The target is a four helix bundle protein from Cyclobacteriaceae.

Target sequence: MHNFKELKVWQKAVDLAVKIYTVTKSFPVKEKFGLFSQMRRAGVSISSNIAEGCAKTSSKSFVNSLKVSLDESFEFETQLIISERVGILDPEIGKEMETDLSEIQRMIMGLKTSLEAKS

Starting binder sequence: MLTRKEIRELTKDLFKSLKKTHPVFKPLPEEDAEDFMDQIFKEKGSLSFKEFIHYFLTYLLEKAIN

Predicted structure:
Amino acid sequence: MHNFKELKVWQKAVDLAVKIYTVTKSFPVKEKFGLFSQMRRAGVSISSNIAEGCAKTSSKSFVNSLKVSLDESFEFETQLIISERVGILDPEIGKEMETDLSEIQRMIMGLKTSLEAKS
Amino acid sequence: MLTRKEIRELTKDLFKSLKKTHPVFKPLPEEDAEDFMDQIFKEKGSLSFKEFIHYFLTYLLEKAIN
Repeated sequence: MHNFKELKVWQKAVDLAVKIYTVTKSFPVKEKFGLFSQMRRAGVSISSNIAEGCAKTSSKSFVNSLKVSLDESFEFETQLIISERVGILDPEIGKEMETDLSEIQRMIMGLKTSLEAKS
Repeated sequence: MLTRKEIRELTKDLFKSLKKTHPVFKPLPEEDAEDFMDQIFKEKGSLSFKEFIHYFLTYLLEKAIN
């Protein structure tokens, strides 16, 4: 149940959540029941699933939690693209966040592969 | 499912670590930590570890950034 706080991918996922909270603060009020809340939820879920995986006692359970985190990251990525295309997210900020997200996704996949190789 | 005592301890540990790595998070007095627990237990009744991490991070982000 400890060590997730020292894991770089978890720290970066928290950074992403901070960034999405900051960026969505400017979203139109009418989006609060749609993209605003969905993006915030998905952004935080990347972190919470990594943390849950670290608390598991087996590599298989850890891998499963990381897979769920990846799933949340793809949902978040879709929402990011939609918010750019509908004009509520600045494309320059969106590109920066996609770069950050892509790095996180690669780190999750690498950790997952490493855990699978150890069995 | 986590007990309230376990959540209280996790809240202290998690916030201490988060403050070091993410200084955007504002100080969390014990009164506010108890308030978080009151709200969550009223809404959900109990929390898994994943739910705790998710809702506590959400709570801190709402306070830091709103």

All structures and binding outcomes described here come from computed models of the complex, not from measurements.

Once L18I and F49L are introduced, the minibinder is predicted to bind more weakly, and the starting design remains the running best. Binder position 18, in helix 1, touches target W10 as either leucine or isoleucine. In helix 3, binder F49 lies against target F4, A51, E52 and A55, whereas leucine reaches only target M1. Losing the ring's broad coverage is the likelier cause, although the replacements are not separated.

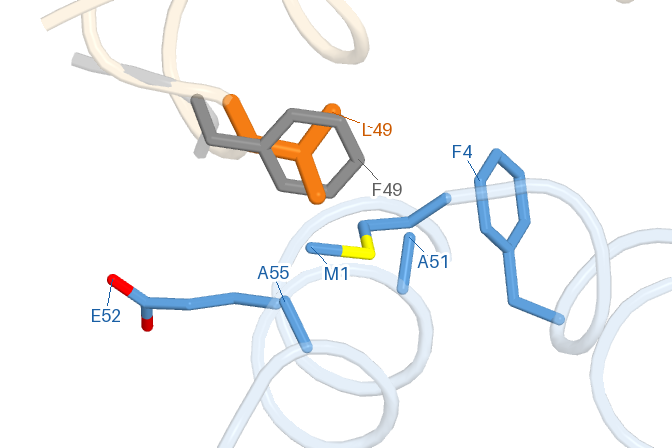
F49L beside target M1, F4, A51, E52 and A55, with the old side chain gray, the new one orange and target residues blue. Dashes in these pictures mark polar contacts in a single prediction; the description keeps to bonds found in a majority of the models.

In essence, L57E with E62N pushes predicted binding sharply downward. Both sit in binder helix 3, where L57 meets target V44 and E62 meets target Y21. The candidate cannot be placed reliably, so its contacts are unknown. A charge beside a nonpolar valine would plausibly lose water without gaining a partner.

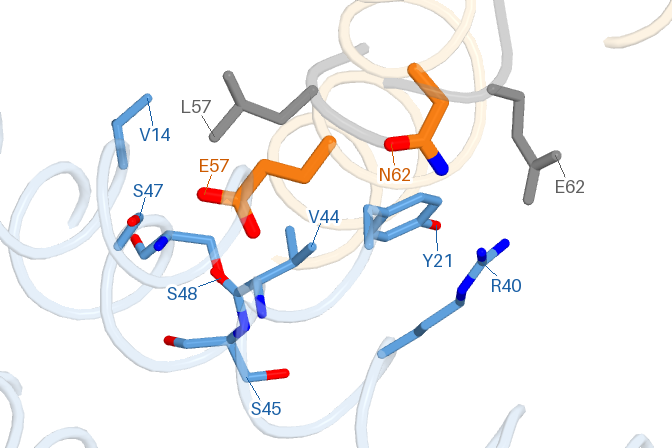
L57E and E62N laid onto the earlier pose, near target Y21, R40 and V44.

The pair K50N and I53L, compared with the running best, is predicted to reduce affinity. In binder helix 3, N50 hydrogen-bonds to target N49 and E52 but gives up the lysine's contact with target S48. Binder L53 keeps the isoleucine's partners, target F4, S48 and A51. Nearby, binder F49 loses target F4 and A51, which may outweigh both the hydrogen bonds and a new contact between binder L18 and target V14.

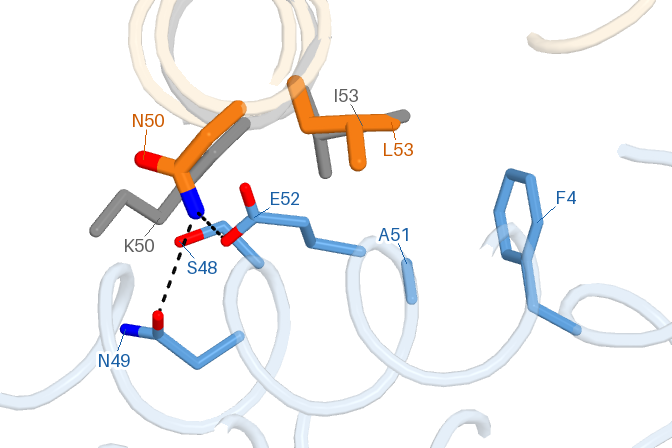
I53L and K50N with target F4, S48, N49, A51 and E52.

H54Y with E62D probably leaves the binder holding the target about as tightly in the model, and neither is carried forward. Tyrosine at binder position 54, in helix 3, keeps the histidine's contacts with target R41 and V44 but loses S45. The shorter binder D62 only grazes target Y21 and R40. A larger ring and a shorter acid thus appear tolerable together.

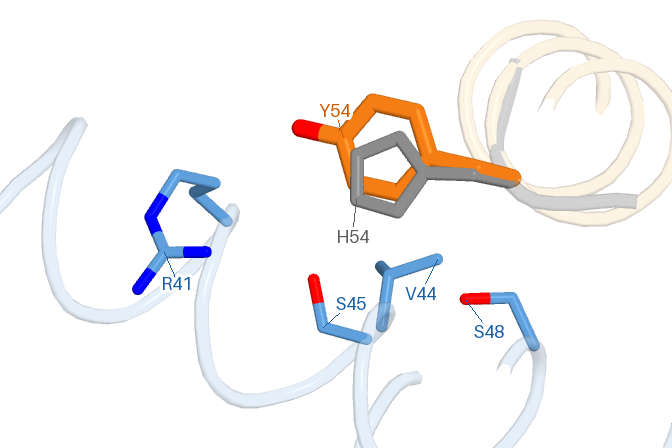
H54Y with target R41, V44, S45 and S48.

With F49Y, L61N and E62D in place, the candidate becomes a much weaker binder in the prediction. No dependable complex emerges. Binder L61, in helix 3, normally covers target A17, V18 and Y21, a largely nonpolar patch that a small polar amide should suit poorly. E62D was tolerated in the previous candidate, so suspicion falls on L61N and the hydroxyl added at binder position 49.

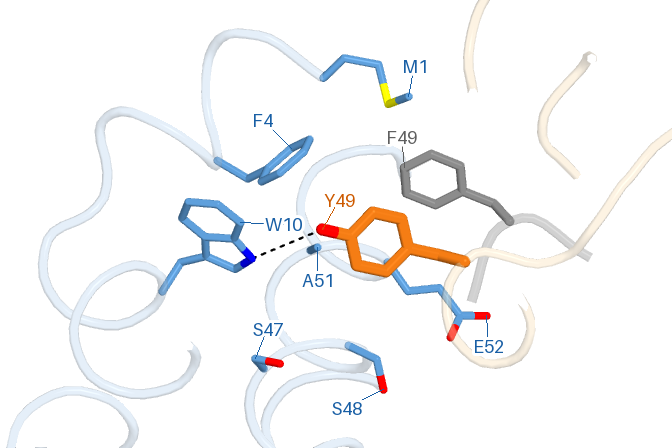
F49Y with target F4, W10, A51 and E52.

Together, L18E, F49L and L57I drive predicted binding steeply downward. The binder's position becomes uncertain. The candidate puts a charge on the binder residue facing target W10, again removes the ring facing target F4, and reshapes the side chain facing target V44. The first two look more disruptive chemically, but their shares are unknown.

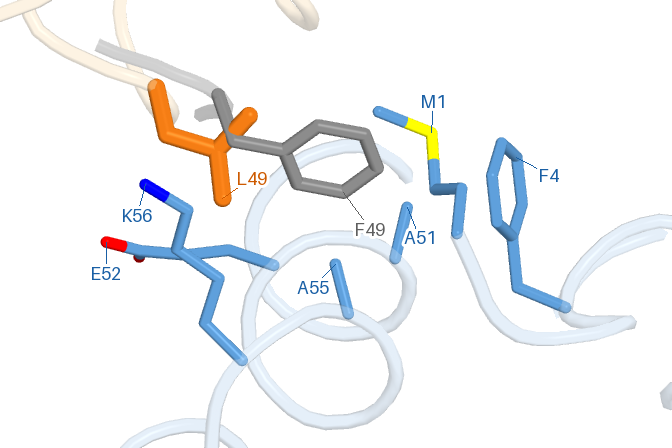
F49L with target M1, F4, A51, E52 and A55.

Relative to the running best, L10F, L18E and E62Y are predicted to reduce affinity greatly. The modelled arrangement is again unreliable. Binder L10, in helix 1, has no persistent target contact, and E62Y puts a ring where the binder meets target Y21. L18E is shared with the previous candidate, suggesting that a carboxylate is a poor partner for the indole of target W10.

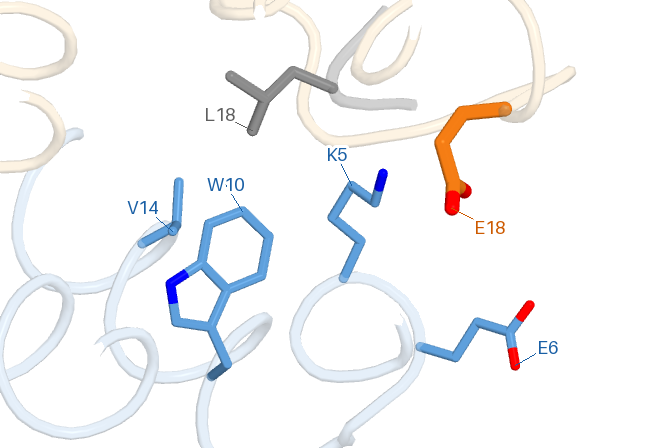
L18E laid onto the earlier pose, near target K5, E6, W10 and V14.

L14I with F49Y is likely to leave the binder attached less tightly, according to the prediction. Binder L14, in helix 1, spans target F4, K5 and W10, while isoleucine, branched closer to the backbone, retains only F4. Binder Y49 keeps target F4, E52 and A55 but loses A51. Both replacements are conservative, yet both shrink the coverage around target F4, which suggests that exact shape matters here.

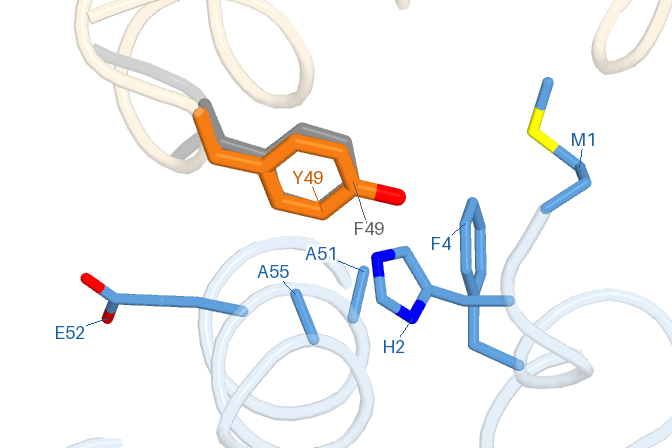
F49Y with target F4, A51, E52 and A55.

Once H22K, L57I and N66D are introduced, the binder is predicted to bind much more tightly, and all three pass into the new running best. In the loop after binder helix 1, K22 keeps the histidine's hydrogen bond to the backbone of target Q11, adds another to that residue, and forms a salt bridge with target D15. At the binder's C-terminus, D66 exchanges a backbone hydrogen bond with target K25 for a salt bridge with target R40. Binder I57 still meets target V44.

Elsewhere, binder K50 gains a salt bridge with target E52, while binder F25 and E62 lose their hold on target V14 and Y21, respectively. Better charge pairing is a plausible explanation for the gain, but no single replacement can be credited.

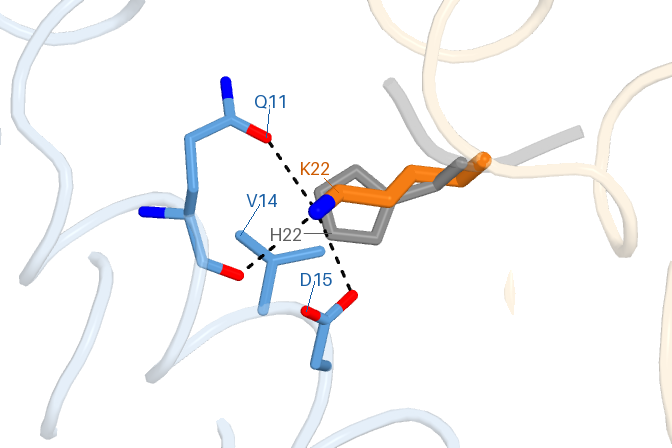
H22K with target Q11, V14 and D15.

Essentially, L14Q with F49W sends predicted binding far downward. The model finds no trustworthy placement. Both binder positions border target F4: glutamine brings polarity to a spot that also includes target W10, and tryptophan may be too bulky for the surface formed by target A51 and A55.

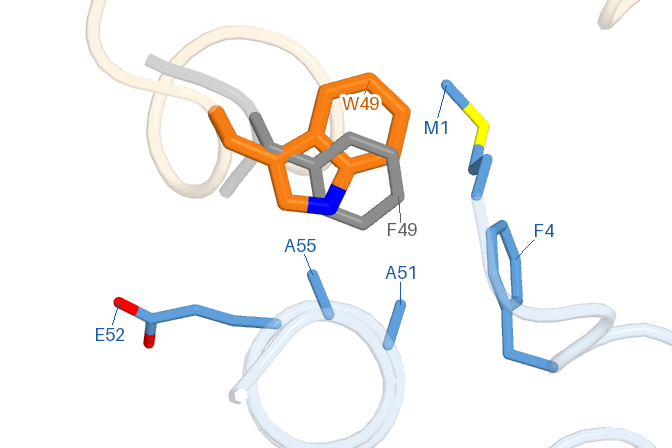
F49W with target M1, F4, A51, E52 and A55.

D13W, F49K and L61Q, set against the running best, are predicted to lower affinity substantially. The new contacts cannot be read with confidence. D13W removes a salt bridge between binder helix 1 and target K5. The other replacements put charged or polar groups against the patches around target F4 and V18, so three separate attachments are probably compromised.

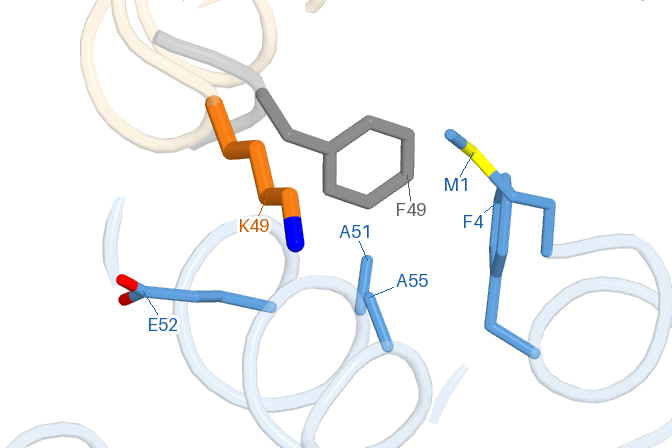
F49K laid onto the earlier pose, near target M1, F4, A51, E52 and A55.

I57V with T58Q probably leaves the binder far more loosely bound in the model. No well-defined complex is obtained. In binder helix 3, valine offers target V44 one carbon less than isoleucine does. Binder T58 only skims target Y21 and V44, and a longer glutamine might crowd them, but the old contacts do not establish why the loss is so large.

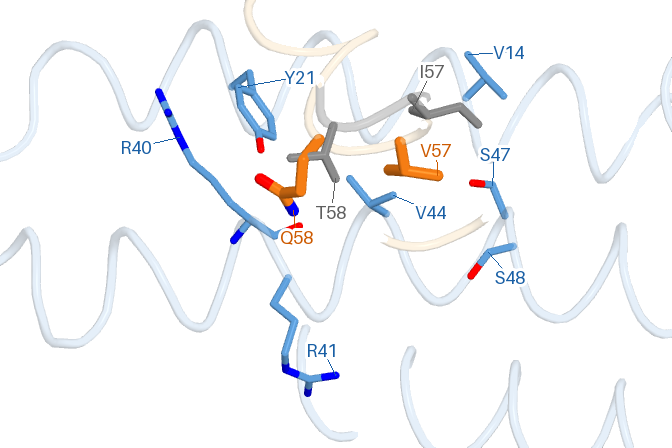
I57V and T58Q laid onto the earlier pose, near target Y21, R40, R41 and V44.

When K22Y and E62W are introduced, the candidate becomes a far weaker binder by prediction. Binder Y22 still touches target V14 and D15 and hydrogen-bonds to the backbone of target Q11, but the other Q11 hydrogen bond and the D15 salt bridge disappear. Binder W62, like the glutamate, makes only marginal contact with target Y21. The loss of the lysine's polar interactions is the most visible explanation.

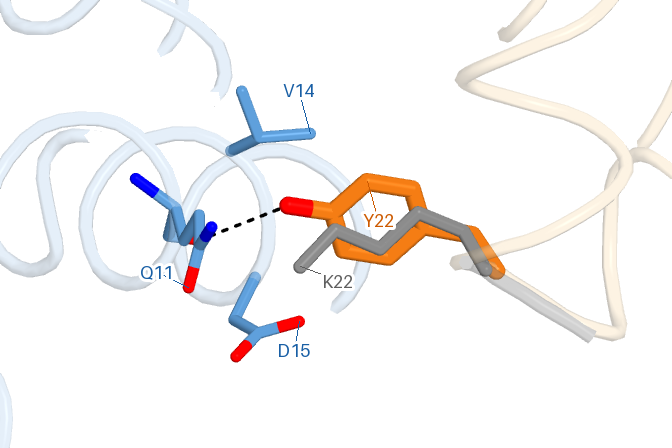
K22Y with target Q11, V14 and D15.

Taken together, D13G, L14H and D66L push predicted binding strongly downward. The binder has no reliable placement. The replacements remove the acids paired with target K5 and R40 and put a polar ring against target F4 and W10. Glycine may also destabilize binder helix 1.

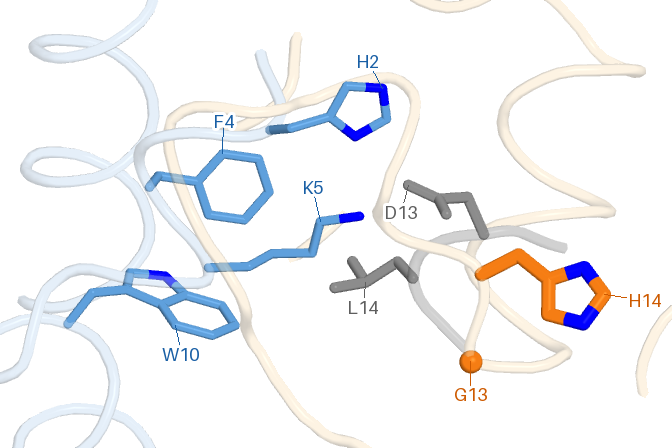
L14H and D13G laid onto the earlier pose, near target H2, F4, K5 and W10.

S17N, L18A and V24P, compared with the running best, are expected to reduce affinity greatly. The resulting complex is too uncertain to interpret. In the running best, binder S17, L18 and V24 touch target K5, W10 and V18, respectively. Alanine probably falls short of the tryptophan, and proline could distort the loop that carries binder K22.

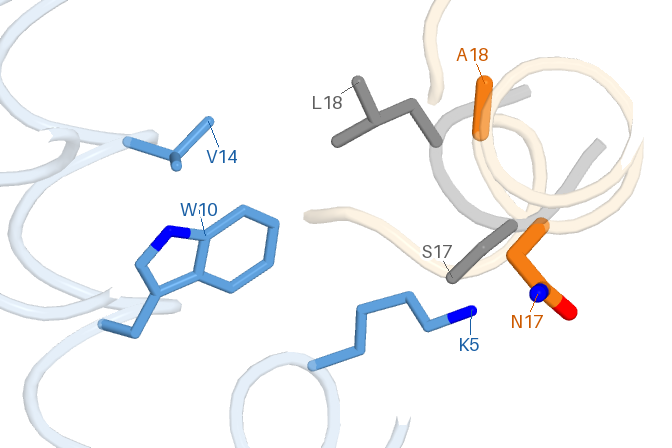
L18A and S17N with target K5, W10 and V14.

L18F, V24L and D66E are likely to leave the modelled binder holding on much less tightly. Again, no credible arrangement is found. Each replacement keeps the nonpolar or acidic character of a binder side chain but enlarges it, opposite target W10, V18 and R40, respectively. At least one of these sites may have little spare room.

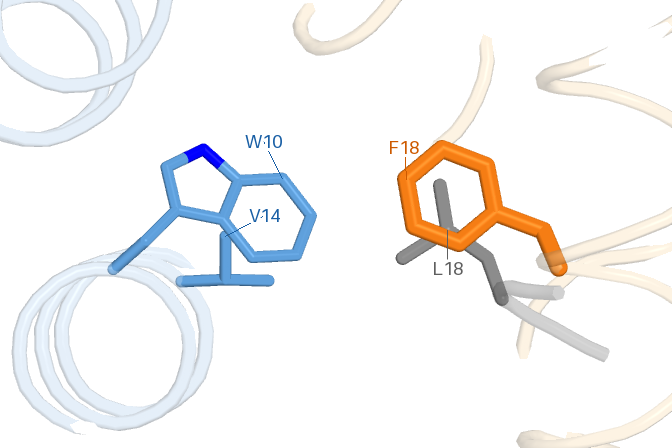
L18F with target W10 and V14.

Once L10V, L14M and K22N are made, the binder is predicted to be much weaker. Binder position 10 stays without a lasting contact, while M14 keeps target F4 but loses K5 and W10. Binder N22 hydrogen-bonds to target D15 and touches target V18, but lacks the salt bridge and both bonds to target Q11. Binder K50 also loses its salt bridge and I53 its contact with target F4. New contacts from binder D13, L18 and T21 apparently do not compensate.

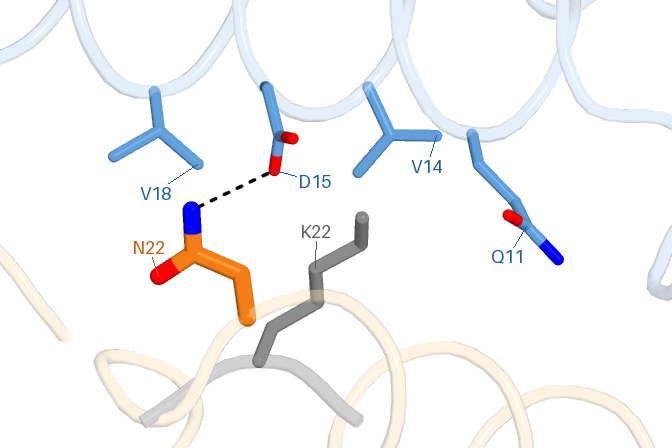
K22N with target Q11, V14, D15 and V18.

In effect, L2H with L18E moves predicted binding far downward. Binder position 2, in the N-terminal loop, has no consistent target contact before or after. Binder E18 loses target W10, and the disturbance spreads along helix 1: D13 loses its salt bridge with target K5, and L14 no longer rests against target K5 or W10, although it gains a backbone hydrogen bond to K5. Every candidate containing L18E fares poorly, consistent with a need for a nonpolar residue there.

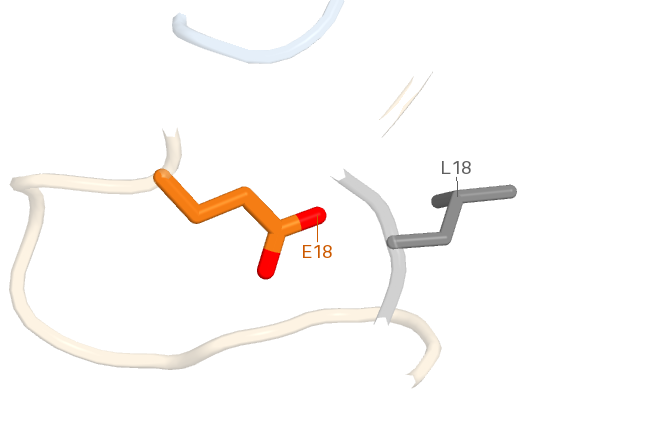
L18E, with the old binder laid onto the new pose and no target residue close enough to draw.

P27D with H54F, compared with the running best, is predicted to enhance affinity, and both are carried forward. Binder position 27, in a loop, makes no sustained target contact as either residue. Binder F54 keeps target R41 and V44 but loses the histidine's contact and hydrogen bond with target S45. Binder K22 lies less closely against target D15, and the salt bridge from binder K50 to target E52 is lost. The contacts do not explain the gain. Phenylalanine may better suit the valine and the arginine's aliphatic stem, although the earlier candidate with tyrosine brought no predicted gain and P27D could also contribute.

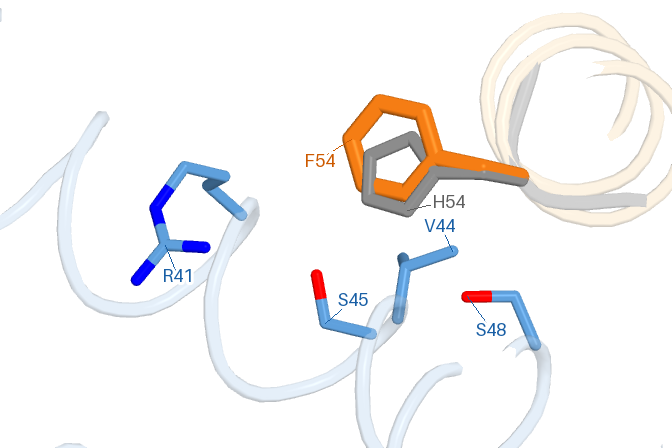
H54F with target R41, V44, S45 and S48.

The best design overall carries H22K, P27D, H54F, L57I and N66D. It has a confidently modelled interface and is predicted to bind much more tightly than the starting design.

Final binder sequence: MLTRKEIRELTKDLFKSLKKTKPVFKDLPEEDAEDFMDQIFKEKGSLSFKEFIFYFITYLLEKAID

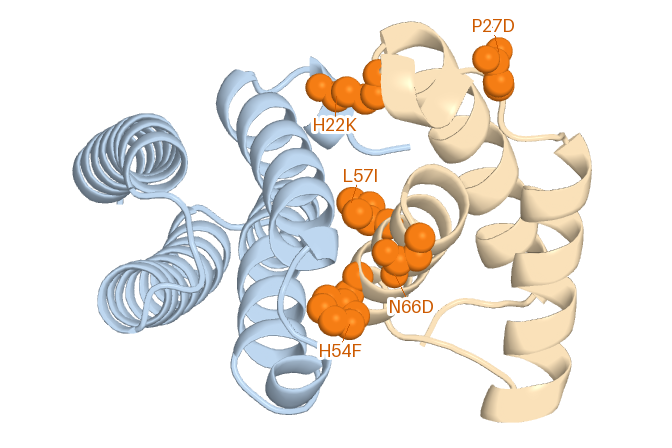
The whole final complex, with the target pale blue, the binder pale orange and side chains that differ from the start as orange spheres.

For this target, the predictions favor a closely fitted nonpolar core. Binder L14, L18, F49 and I53 cover the region around target F4, W10 and A51. Phenylalanine at binder position 54 and isoleucine or leucine at 57 meet target V44, while binder V24, L61 and I65 cover target V18, the last two also reaching Y21. Around this core, the predictions favor complementary charges: binder D13 for target K5, binder K22 for target D15 and hydrogen bonds to Q11, and binder D66 for target R40.

Although no replacement was tested alone, the predictions argue against charged or polar residues at binder positions 14, 18, 49, 57 and 61, and against giving up the lysine at 22. They also discourage even conservative changes at 14, 18 and 49, where every alternative tried belongs to a candidate with weaker predicted binding.